# Fitting a minibinder to a Campylobacterota globin

A tryptophan sits on one of this target's helices, offering a broad ring system for a binder to rest against, with a phenylalanine and a methionine close by. The target is a globin family protein from Campylobacterota, possibly just one domain of it.

Target sequence: MNFSSSSLDFSILPYQEGVNPPVTKPNPGFLTDIGEEGMRALLDRFYMGLFESPIKDIFPNDREEMKKAAQHSADFFIQICGGPAYFNQNRGAPQMRGRHAPFPITPTARLHWLVTFEEALRPIIEQKLSSEENIQSFWNYINVFSQWMINTRD

Starting binder sequence: MTEEERDALVAELLSPDRWERMRDRFAEGSDELMNDPNLSREDQALVRVMVVAIFIGITPEDYAEVLYRFIEFAES

Computed backbone of the complex, before any changes:
């Protein structure tokens, strides 16, 4: 039995070192459709999924820090989707490092990250809270954007 | 590059003025930055730190370590 609405494609672009594929911002209609509350809920679901994922060790191991990270990330996605400039207003200045943990992010970690994001998108898809075109535009953006976080070879 | 040169580069790239200008550009048009064939290697490294900061949720005290890693990765 086939449940597909037929147009959504969550395939993952393969990572290739030295290749920066073109990218387009998500359609502003995605934010229009789900609202700021929907975006914040999406990122809360995503970060809860990461906290329980095979790659949880590259993220903070404190639930409160993960909730803060989700909302900082949501500020970015709200803004890049045409919403208020929360991200520009709410970030601290960088500082030279004290002691700390390396952040190895491999192509395999990116795959788990994207799978977790797809799972977080499922309520939006199932409840038809946004159009397939708008959802696809968001996926296409993170599919390329996530390649930029890779800093370690498998 | 020498260790002293790398340390000076990291300090310059993470200076508040330079970081804030890149952050503003990124939030307004990350696609424009990511599609720019003329983006310097140094600015590419800053964009990558920004991506990690957004997606991993690291704090500002970790930005330098992430930047050193991207510089080293680009050299390898």
């Amino acid at each position: 039995m086939n449940f597909s609405s037929s147009s959504l494609d969550f395939s993952i672009l393969p990572y290739q070192e030295g290749v920066n594929p073109p990218v387009t911002k998500p359609n502003p209609g995605f934010l229009t459709d789900i609202g700021e509350e929907g975006m914040r809920a999406l990122l809360d679901r995503f970060y809860m999924g990461l906290f329980e994922s095979p790659i949880k060790d590259i993220f903070p191991n404190d639930r409160e820090e993960m909730k803060k990270a989700a909302q900082h990330s949501a500020d970015f996605f709200i803004q890049i989707c045409g919403g208020p400039a929360y991200f520009n207003q709410n970030r601290g200045a960088p500082q030279m490092r004290g002691r700390h943990a390396p952040f190895p992010i491999t192509p395999t970690a990116r795959l788990h990250w994207l799978v977790t994001f797809e799972e977080a998108l499922r309520p939006i898809i199932e409840q038809k809270l946004s159009s397939e075109e708008n959802i696809q535009s968001f996926w296409n953006y993170i599919n390329v954007f996530s390649q930029w976080m890779i800093n370690t070879r498998d | 590059m020498t260790e002293e040169e790398r340390d000076a580069l990291v300090a310059e790239l993470l200076s508040p003025d330079r970081w804030e200008r890149m952050r503003d550009r990124f939030a307004e048009g990350s696609d424009e930055l990511m599609n720019d064939p003329n983006l310097s290697r140094e600015d590419q490294a800053l964009v990558r730190v920004m991506v990690v900061a957004i997606f991993i949720g690291i704090t500002p005290e970790d930005y330098a370590e992430v930047l050193y890693r991207f510089i080293e990765f680009a050299e390898s």

Every structure and outcome here is computed, with each effect judged from a predicted interface and nothing measured.

The binder has 76 residues in five helices. Its fourth helix lies against that tryptophan, the target's W148, and the neighbouring F145 and M149. Each design adds mutations to the best binder so far, the incumbent, and is compared with it. Mutated positions always belong to the binder.

## The second and third helices

Introducing R to K at position 23, I to L at 58 and E to S at 61 is predicted to lower binding sharply. Lysine still hydrogen-bonds to the backbone of the target's F87, but trades N88 for N90 as its other partner. Leucine loses the isoleucine's contact with the target's F103, while position 61 only grazes the target either way. These modest shifts hardly account for so large a drop, and the starting binder stays.

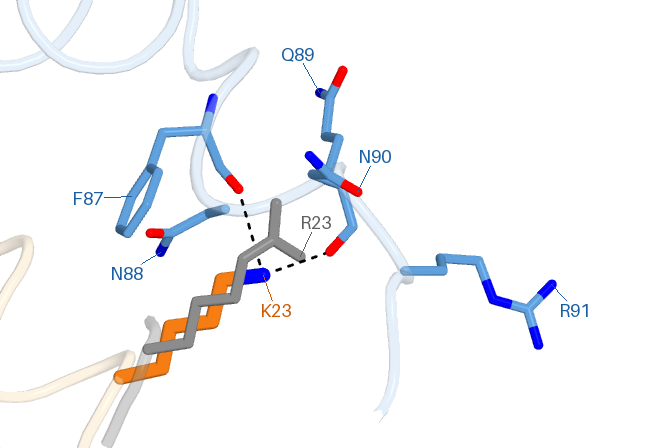
R to K at position 23 near the target's F87, N88, N90 and R91, with the old side chain gray, the new one orange and target residues blue. Only one of the repeated predictions is pictured each time, with dashes for its possible hydrogen bonds; the text counts only contacts that most of the models share.

Once F to Q at position 26, S to A at 30 and D to S at 31 are adopted, the modelled binder holds the target far more loosely. The phenylalanine lay against the target's F76 and F145, whereas glutamine only brushes F76. Alanine has no hydroxyl to bond with the target's Y141, and serine gives up the aspartate's packing along target residues V23 to K25. Any of these losses could matter, and none of the mutations is kept.

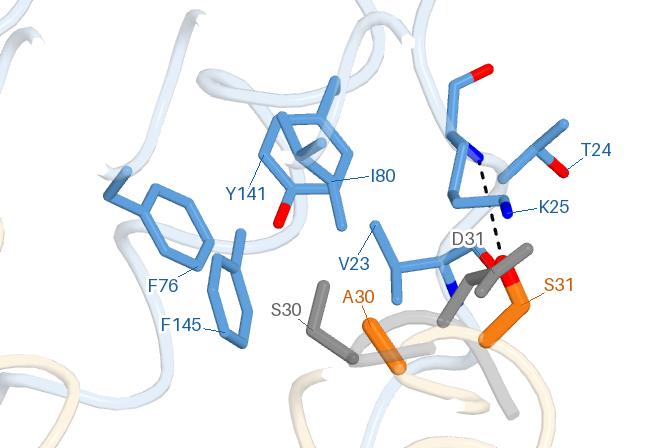
D to S at position 31 and S to A at 30, with the target's V23, K25, I80 and Y141.

## The fourth helix and the loop beyond it

Following I to F at position 56 and G to P at 57, predicted binding is enhanced. The phenylalanine keeps the isoleucine's contacts with the target's I58, F59 and I105, and also reaches F103. Proline settles against the target's P60 and M96, where glycine offered almost nothing, and may stiffen the loop. The pair becomes the incumbent, with the credit undivided between them.

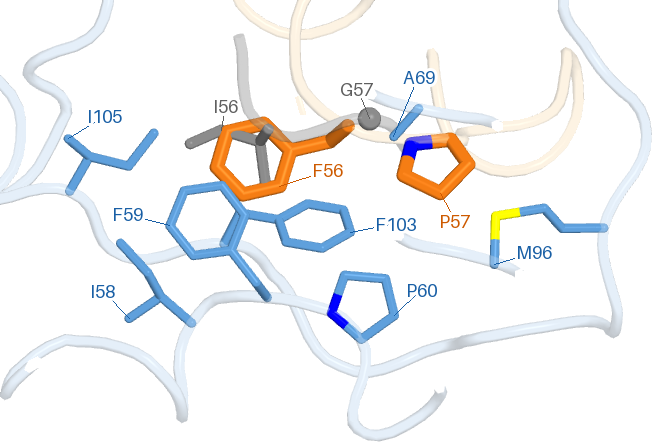
I to F at position 56 and G to P at 57, among the target's I58, F59, P60, M96 and F103.

If D to S at position 24 and I to V at 54 are introduced, the computed verdict is improvement. Serine gives up a salt bridge to the target's R91. Valine touches the same target residues as isoleucine, S73, F76 and F87, but loses a backbone hydrogen bond to S73. The contacts do not explain the gain, though a smaller side chain may seat more easily here. Both mutations join the incumbent.

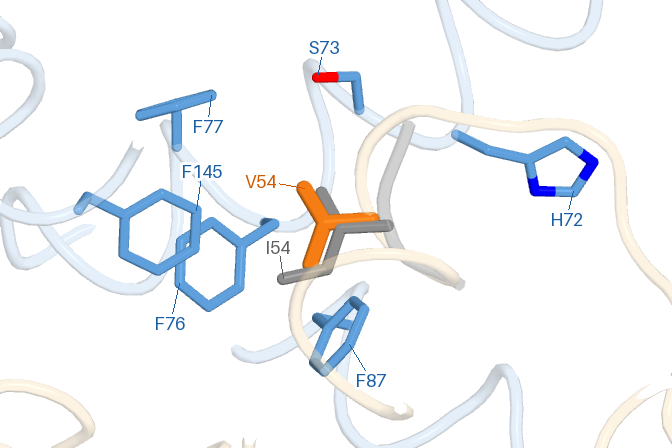
I to V at position 54 beside the target's S73, F76 and F87.

The design with N to F at position 35 and V to T at 51 is expected to bind much less strongly. Phenylalanine adds contact with the target's P22 but cannot replace the asparagine's hydrogen bond to the backbone of V23. Threonine stays against the target's F145 and W148, loses M149, and puts a hydroxyl into greasy surroundings. Either mismatch could be costly, and the incumbent stands.

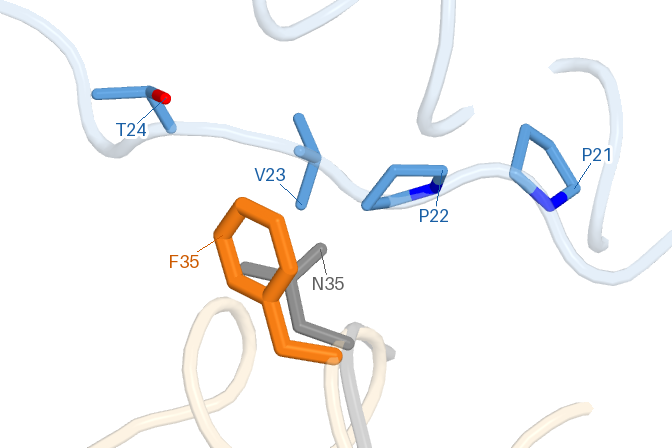
N to F at position 35 alongside the target's P22 and V23.

With D to Q at position 31 and E to Y at 61 in place, the binder is predicted to bind far worse. Glutamine reproduces the aspartate's contacts with the target's V23, T24 and K25, and tyrosine finds no stable partner. Both mutations remove a negative charge, and the binder's E20 loses its salt bridge to the target's R91, but the contacts offer no clear cause. The design is dropped.

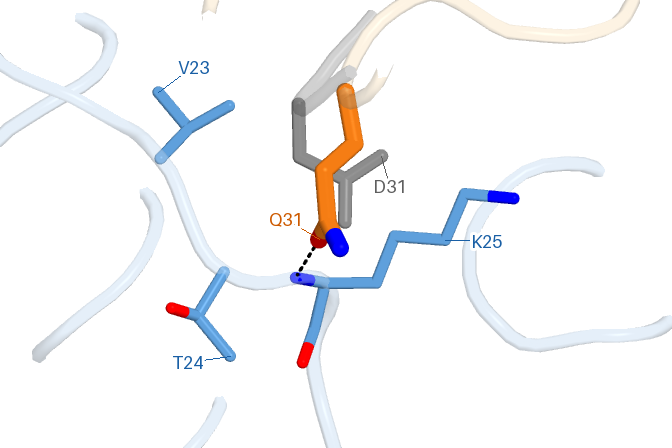
D to Q at position 31 next to the target's V23, T24 and K25.

Introducing F to Y at position 26 and V to M at 54 lowers predicted binding. Tyrosine keeps the target's F76 and F87 but loses F145, perhaps because a polar group suits this aromatic cluster poorly. Methionine restores the backbone hydrogen bond to the target's S73 but stops packing against that residue. The incumbent keeps its phenylalanine and valine.

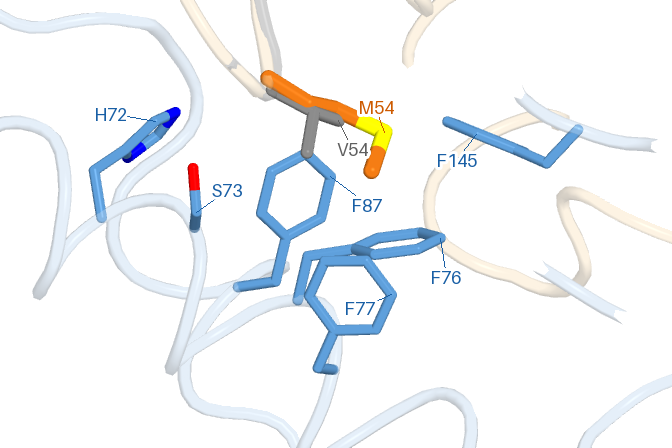
V to M at position 54 near the target's S73, F76 and F87.

## The fifth helix and the aromatic patch

Once P to D at position 57 and F to Y at 73 are adopted, the binder is expected to bind about as before. Aspartate touches the target's A69 in place of P60. Tyrosine preserves the ring's packing along target residues I150 to R153 and adds hydrogen bonds to Y15 and E17. New bonds can bring little net benefit when the same groups could bond to water, or the two mutations may offset each other. The incumbent remains.

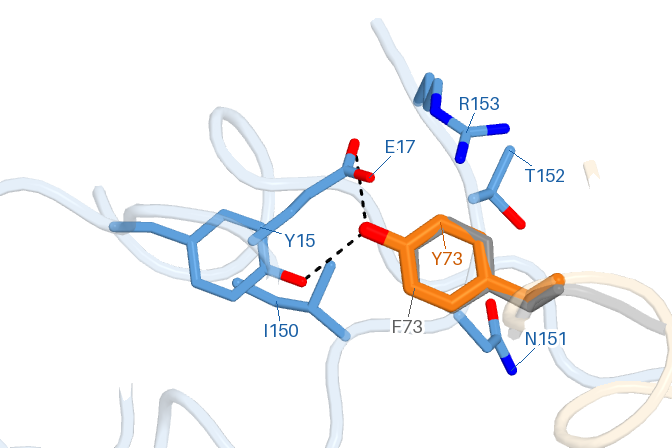
F to Y at position 73 with the target's Y15, E17 and I150 to R153.

Following E to Q at position 20, F to Q at 26 and E to P at 65, modelled binding is reduced. Position 20 loses its salt bridge to the target's R91, and glutamine at 26 again makes only fleeting contact where the ring was well packed. Proline shifts from the target's P102 to R99 and A101, and may strain the fifth helix. With several plausible causes, none can be singled out, and the design is set aside.

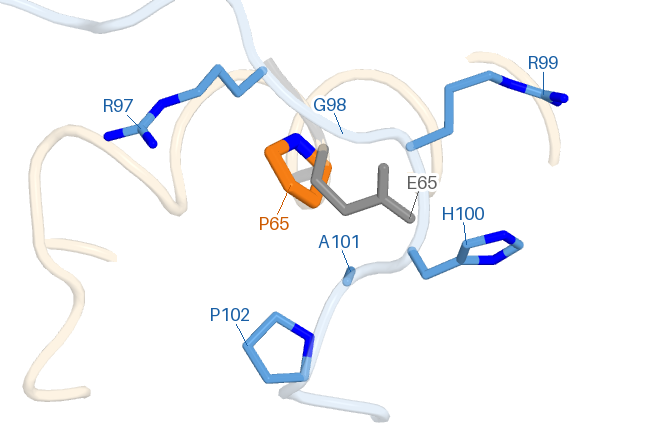
E to P at position 65 facing the target's R99, A101 and P102.

If V to R at position 66 and F to L at 70 are introduced, the predicted verdict is essentially no change. Arginine reaches the target's P102, where valine had no lasting contact. Leucine holds on to the target's N151 but lets go of M149. A gain and a loss may cancel, or neither may matter much. The incumbent is retained.

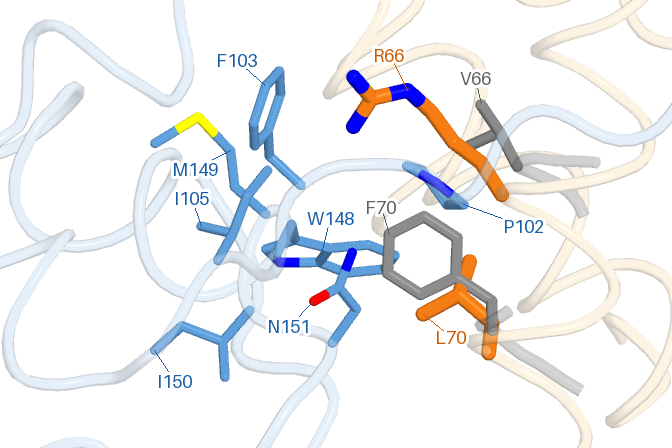
F to L at position 70 and V to R at 66, near the target's P102, M149 and N151.

The design with V to W at position 54 and E to I at 65 is expected to bind less strongly. Tryptophan meets the target's H72 and keeps F87, but leaves S73 and F76, while isoleucine only skims the target's P102 and its neighbours. Taken with the methionine design, this suggests limited room at 54, although each came with another mutation. Neither change is kept.

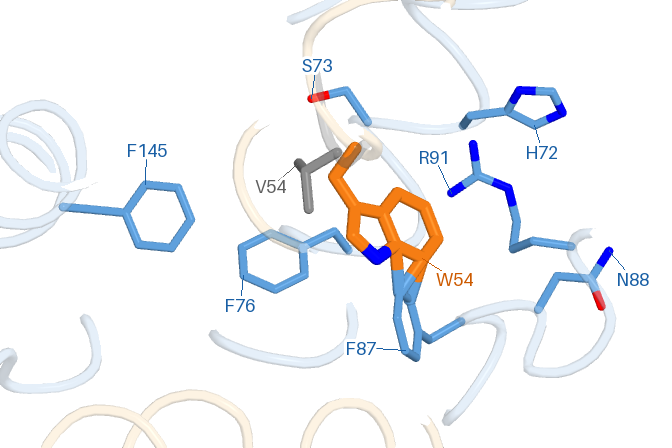
V to W at position 54 among the target's H72, S73, F76 and F87.

## Around the target's F59, F103 and W148

With R to L at position 48 and F to Y at 56 in place, the modelled binder binds far worse. Leucine still lies on the target's W148 but cannot make the arginine's hydrogen bond to its backbone. Tyrosine loses the target's I58 and brings a hydroxyl to the nonpolar patch of F59, F103 and I105. Both changes look chemically unfavorable, and the incumbent holds.

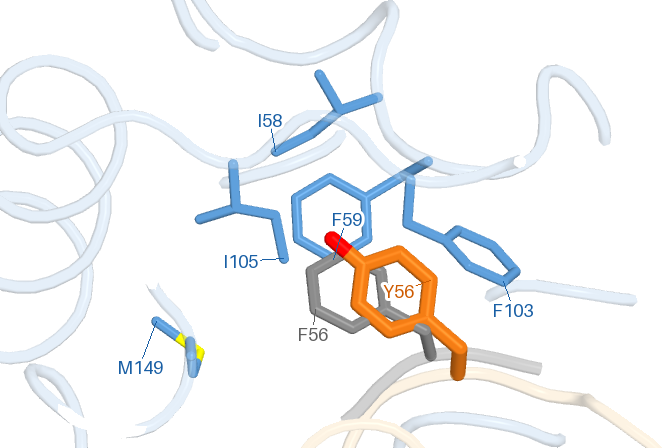
F to Y at position 56 with the target's I58, F59, F103 and I105.

Introducing Q to N at position 44, F to I at 56 and D to E at 62 raises predicted binding. Asparagine keeps the hydrogen bond to the target's N20 while leaving W148. Isoleucine, the starting residue at 56, touches just the target's F59 and F103. The longer glutamate reaches the target's F103, where aspartate had no steady partner. All three enter the incumbent, so a fuller set of contacts at 56 is evidently no requirement for a better prediction.

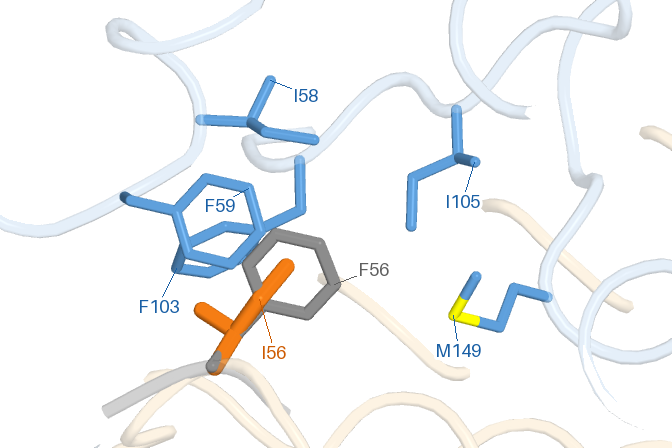
F to I at position 56 beside the target's I58, F59, F103 and I105.

Once I to F at position 56, I to V at 58 and F to H at 70 are adopted, the binder is predicted to hold the target more loosely. Phenylalanine regains the target's I58 and I105, but the binder's P57 slips off the target's A69. Valine at 58 loses what little contact isoleucine had, and the more polar histidine loses the target's M149. The incumbent stays.

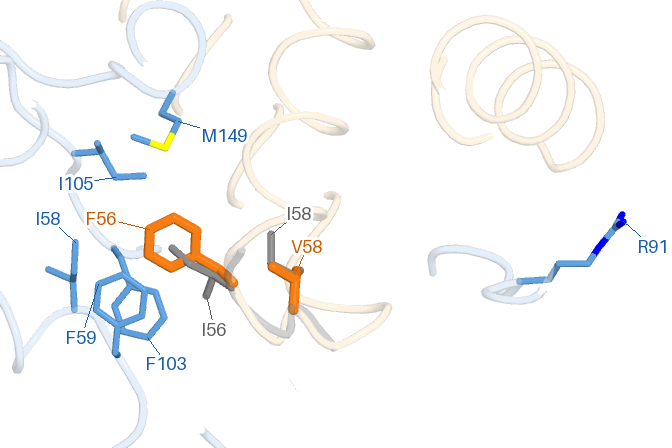
I to F at position 56 and I to V at 58, near the target's F59, R91, F103 and I105.

Following V to A at position 51 and I to V at 58, computed binding is reduced. Alanine still touches the target's F145 but falls short of W148, probably leaving a gap in the hydrophobic packing. Position 58 is only marginally in contact before and after, which makes the alanine the likelier cause. Neither mutation goes forward.

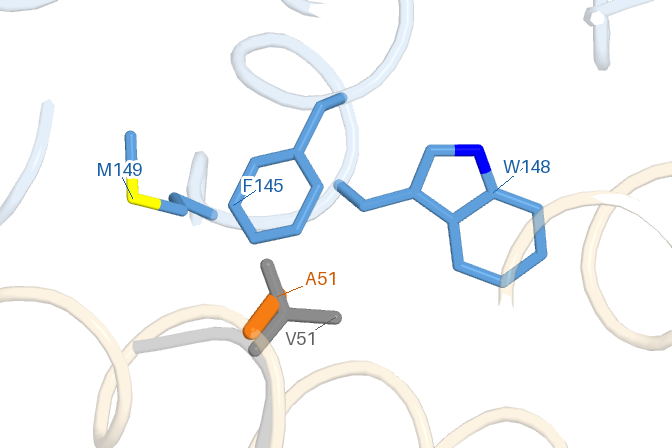
V to A at position 51 facing the target's F145, W148 and M149.

If I to F at position 56 and T to S at 59 are introduced, the predicted verdict is impairment. Neither threonine nor serine has a steady target contact. Phenylalanine again adds the target's I58 and I105, and again the binder's P57 loses the target's A69. The ring was part of an earlier gain, so its value may depend on its neighbours, and an effect of serine on the loop cannot be excluded. The incumbent is unchanged.

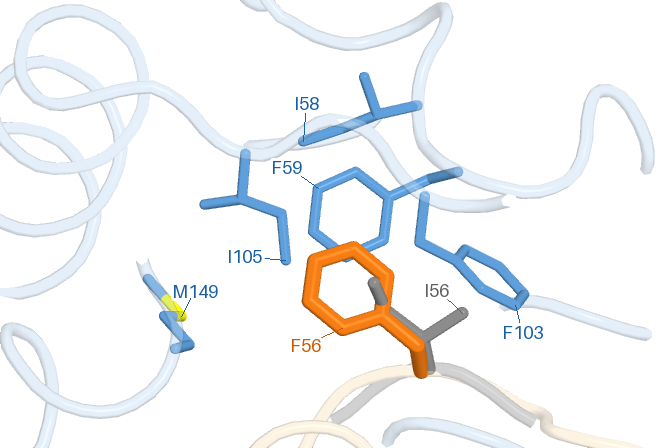
I to F at position 56 against the target's I58, F59, F103 and I105.

The design with V to A at position 51 and T to S at 59 is expected to bind less strongly. Alanine once more loses the target's W148, and position 59 stays out of steady contact. The same loss with a different companion mutation strengthens the case that 51 needs valine's bulk, without isolating it. The design is passed over.

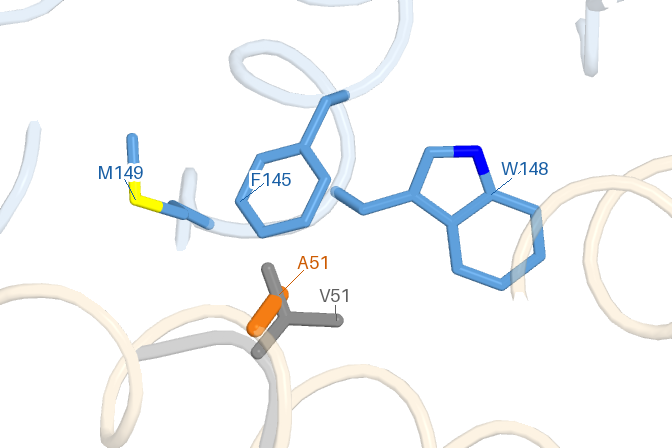
V to A at position 51 with the target's F145, W148 and M149.

With A to M at position 53, I to F at 56 and F to H at 70 in place, the binder is predicted to bind worse. Methionine reaches the target's F87, phenylalanine recovers its wider contacts, and histidine keeps the target's M149 while hydrogen-bonding to N151. These local gains do not explain the decline, although the binder's third helix does lose packing against the target's P22, F76 and I80. The incumbent is kept.

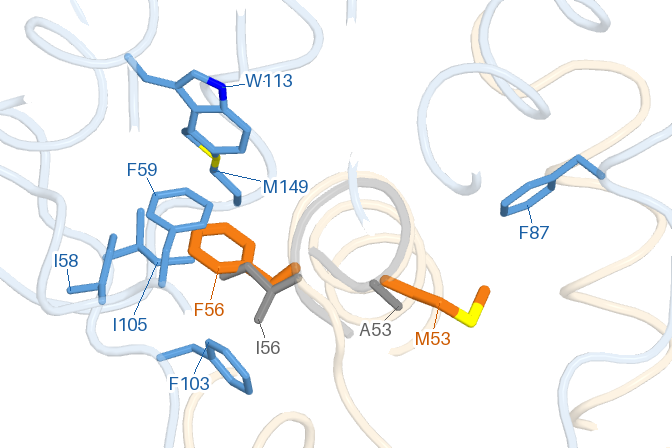
I to F at position 56 and A to M at 53, with the target's F59, F87, F103 and I105.

## The whole interface

The best design is the incumbent formed by the mutations at 44, 56 and 62. It has a confidently modelled interface and is predicted to bind far better than the start. It carries D to S at position 24, Q to N at 44, I to V at 54, G to P at 57 and D to E at 62, with position 56 back at isoleucine.

Final binder sequence: MTEEERDALVAELLSPDRWERMRSRFAEGSDELMNDPNLSREDNALVRVMVVAVFIPITPEEYAEVLYRFIEFAES

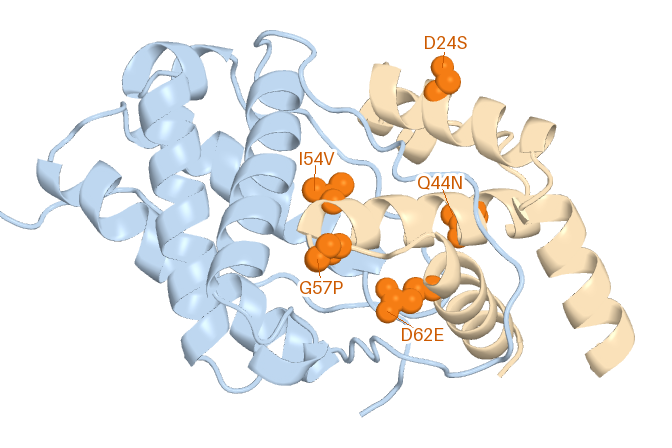
The final complex, with the target pale blue, the binder pale orange and side chains that differ from the start as orange spheres.

Since mutations always came in groups, preferences at single positions are inferences. The predictions favor a snug nonpolar core: binder V51 against the target's F145 and W148, a compact V54 against F76, and F26 against F76 and F87. The binder's F55, never mutated, anchors this core among the target's F77, W113, F145 and M149. In the loop, the favored combination is isoleucine at 56 against the target's F59 and F103, with proline at 57 and glutamate at 62.

Around that core, the predictions favor keeping hydrogen-bonding side chains: binder N35 to the target's V23 backbone, N44 to N20, and R48 to the W148 backbone. The fifth helix appears more tolerant, with tyrosine at 73 and leucine at 70 each appearing in a roughly neutral design.

The modelled results argue against shrinking position 51 or making it polar, placing long or bulky side chains at 54, adding polar groups at 26, and putting an aromatic ring at 56 in the final setting. Above all, they favor side chains that fit the available space over those that merely touch more of the target.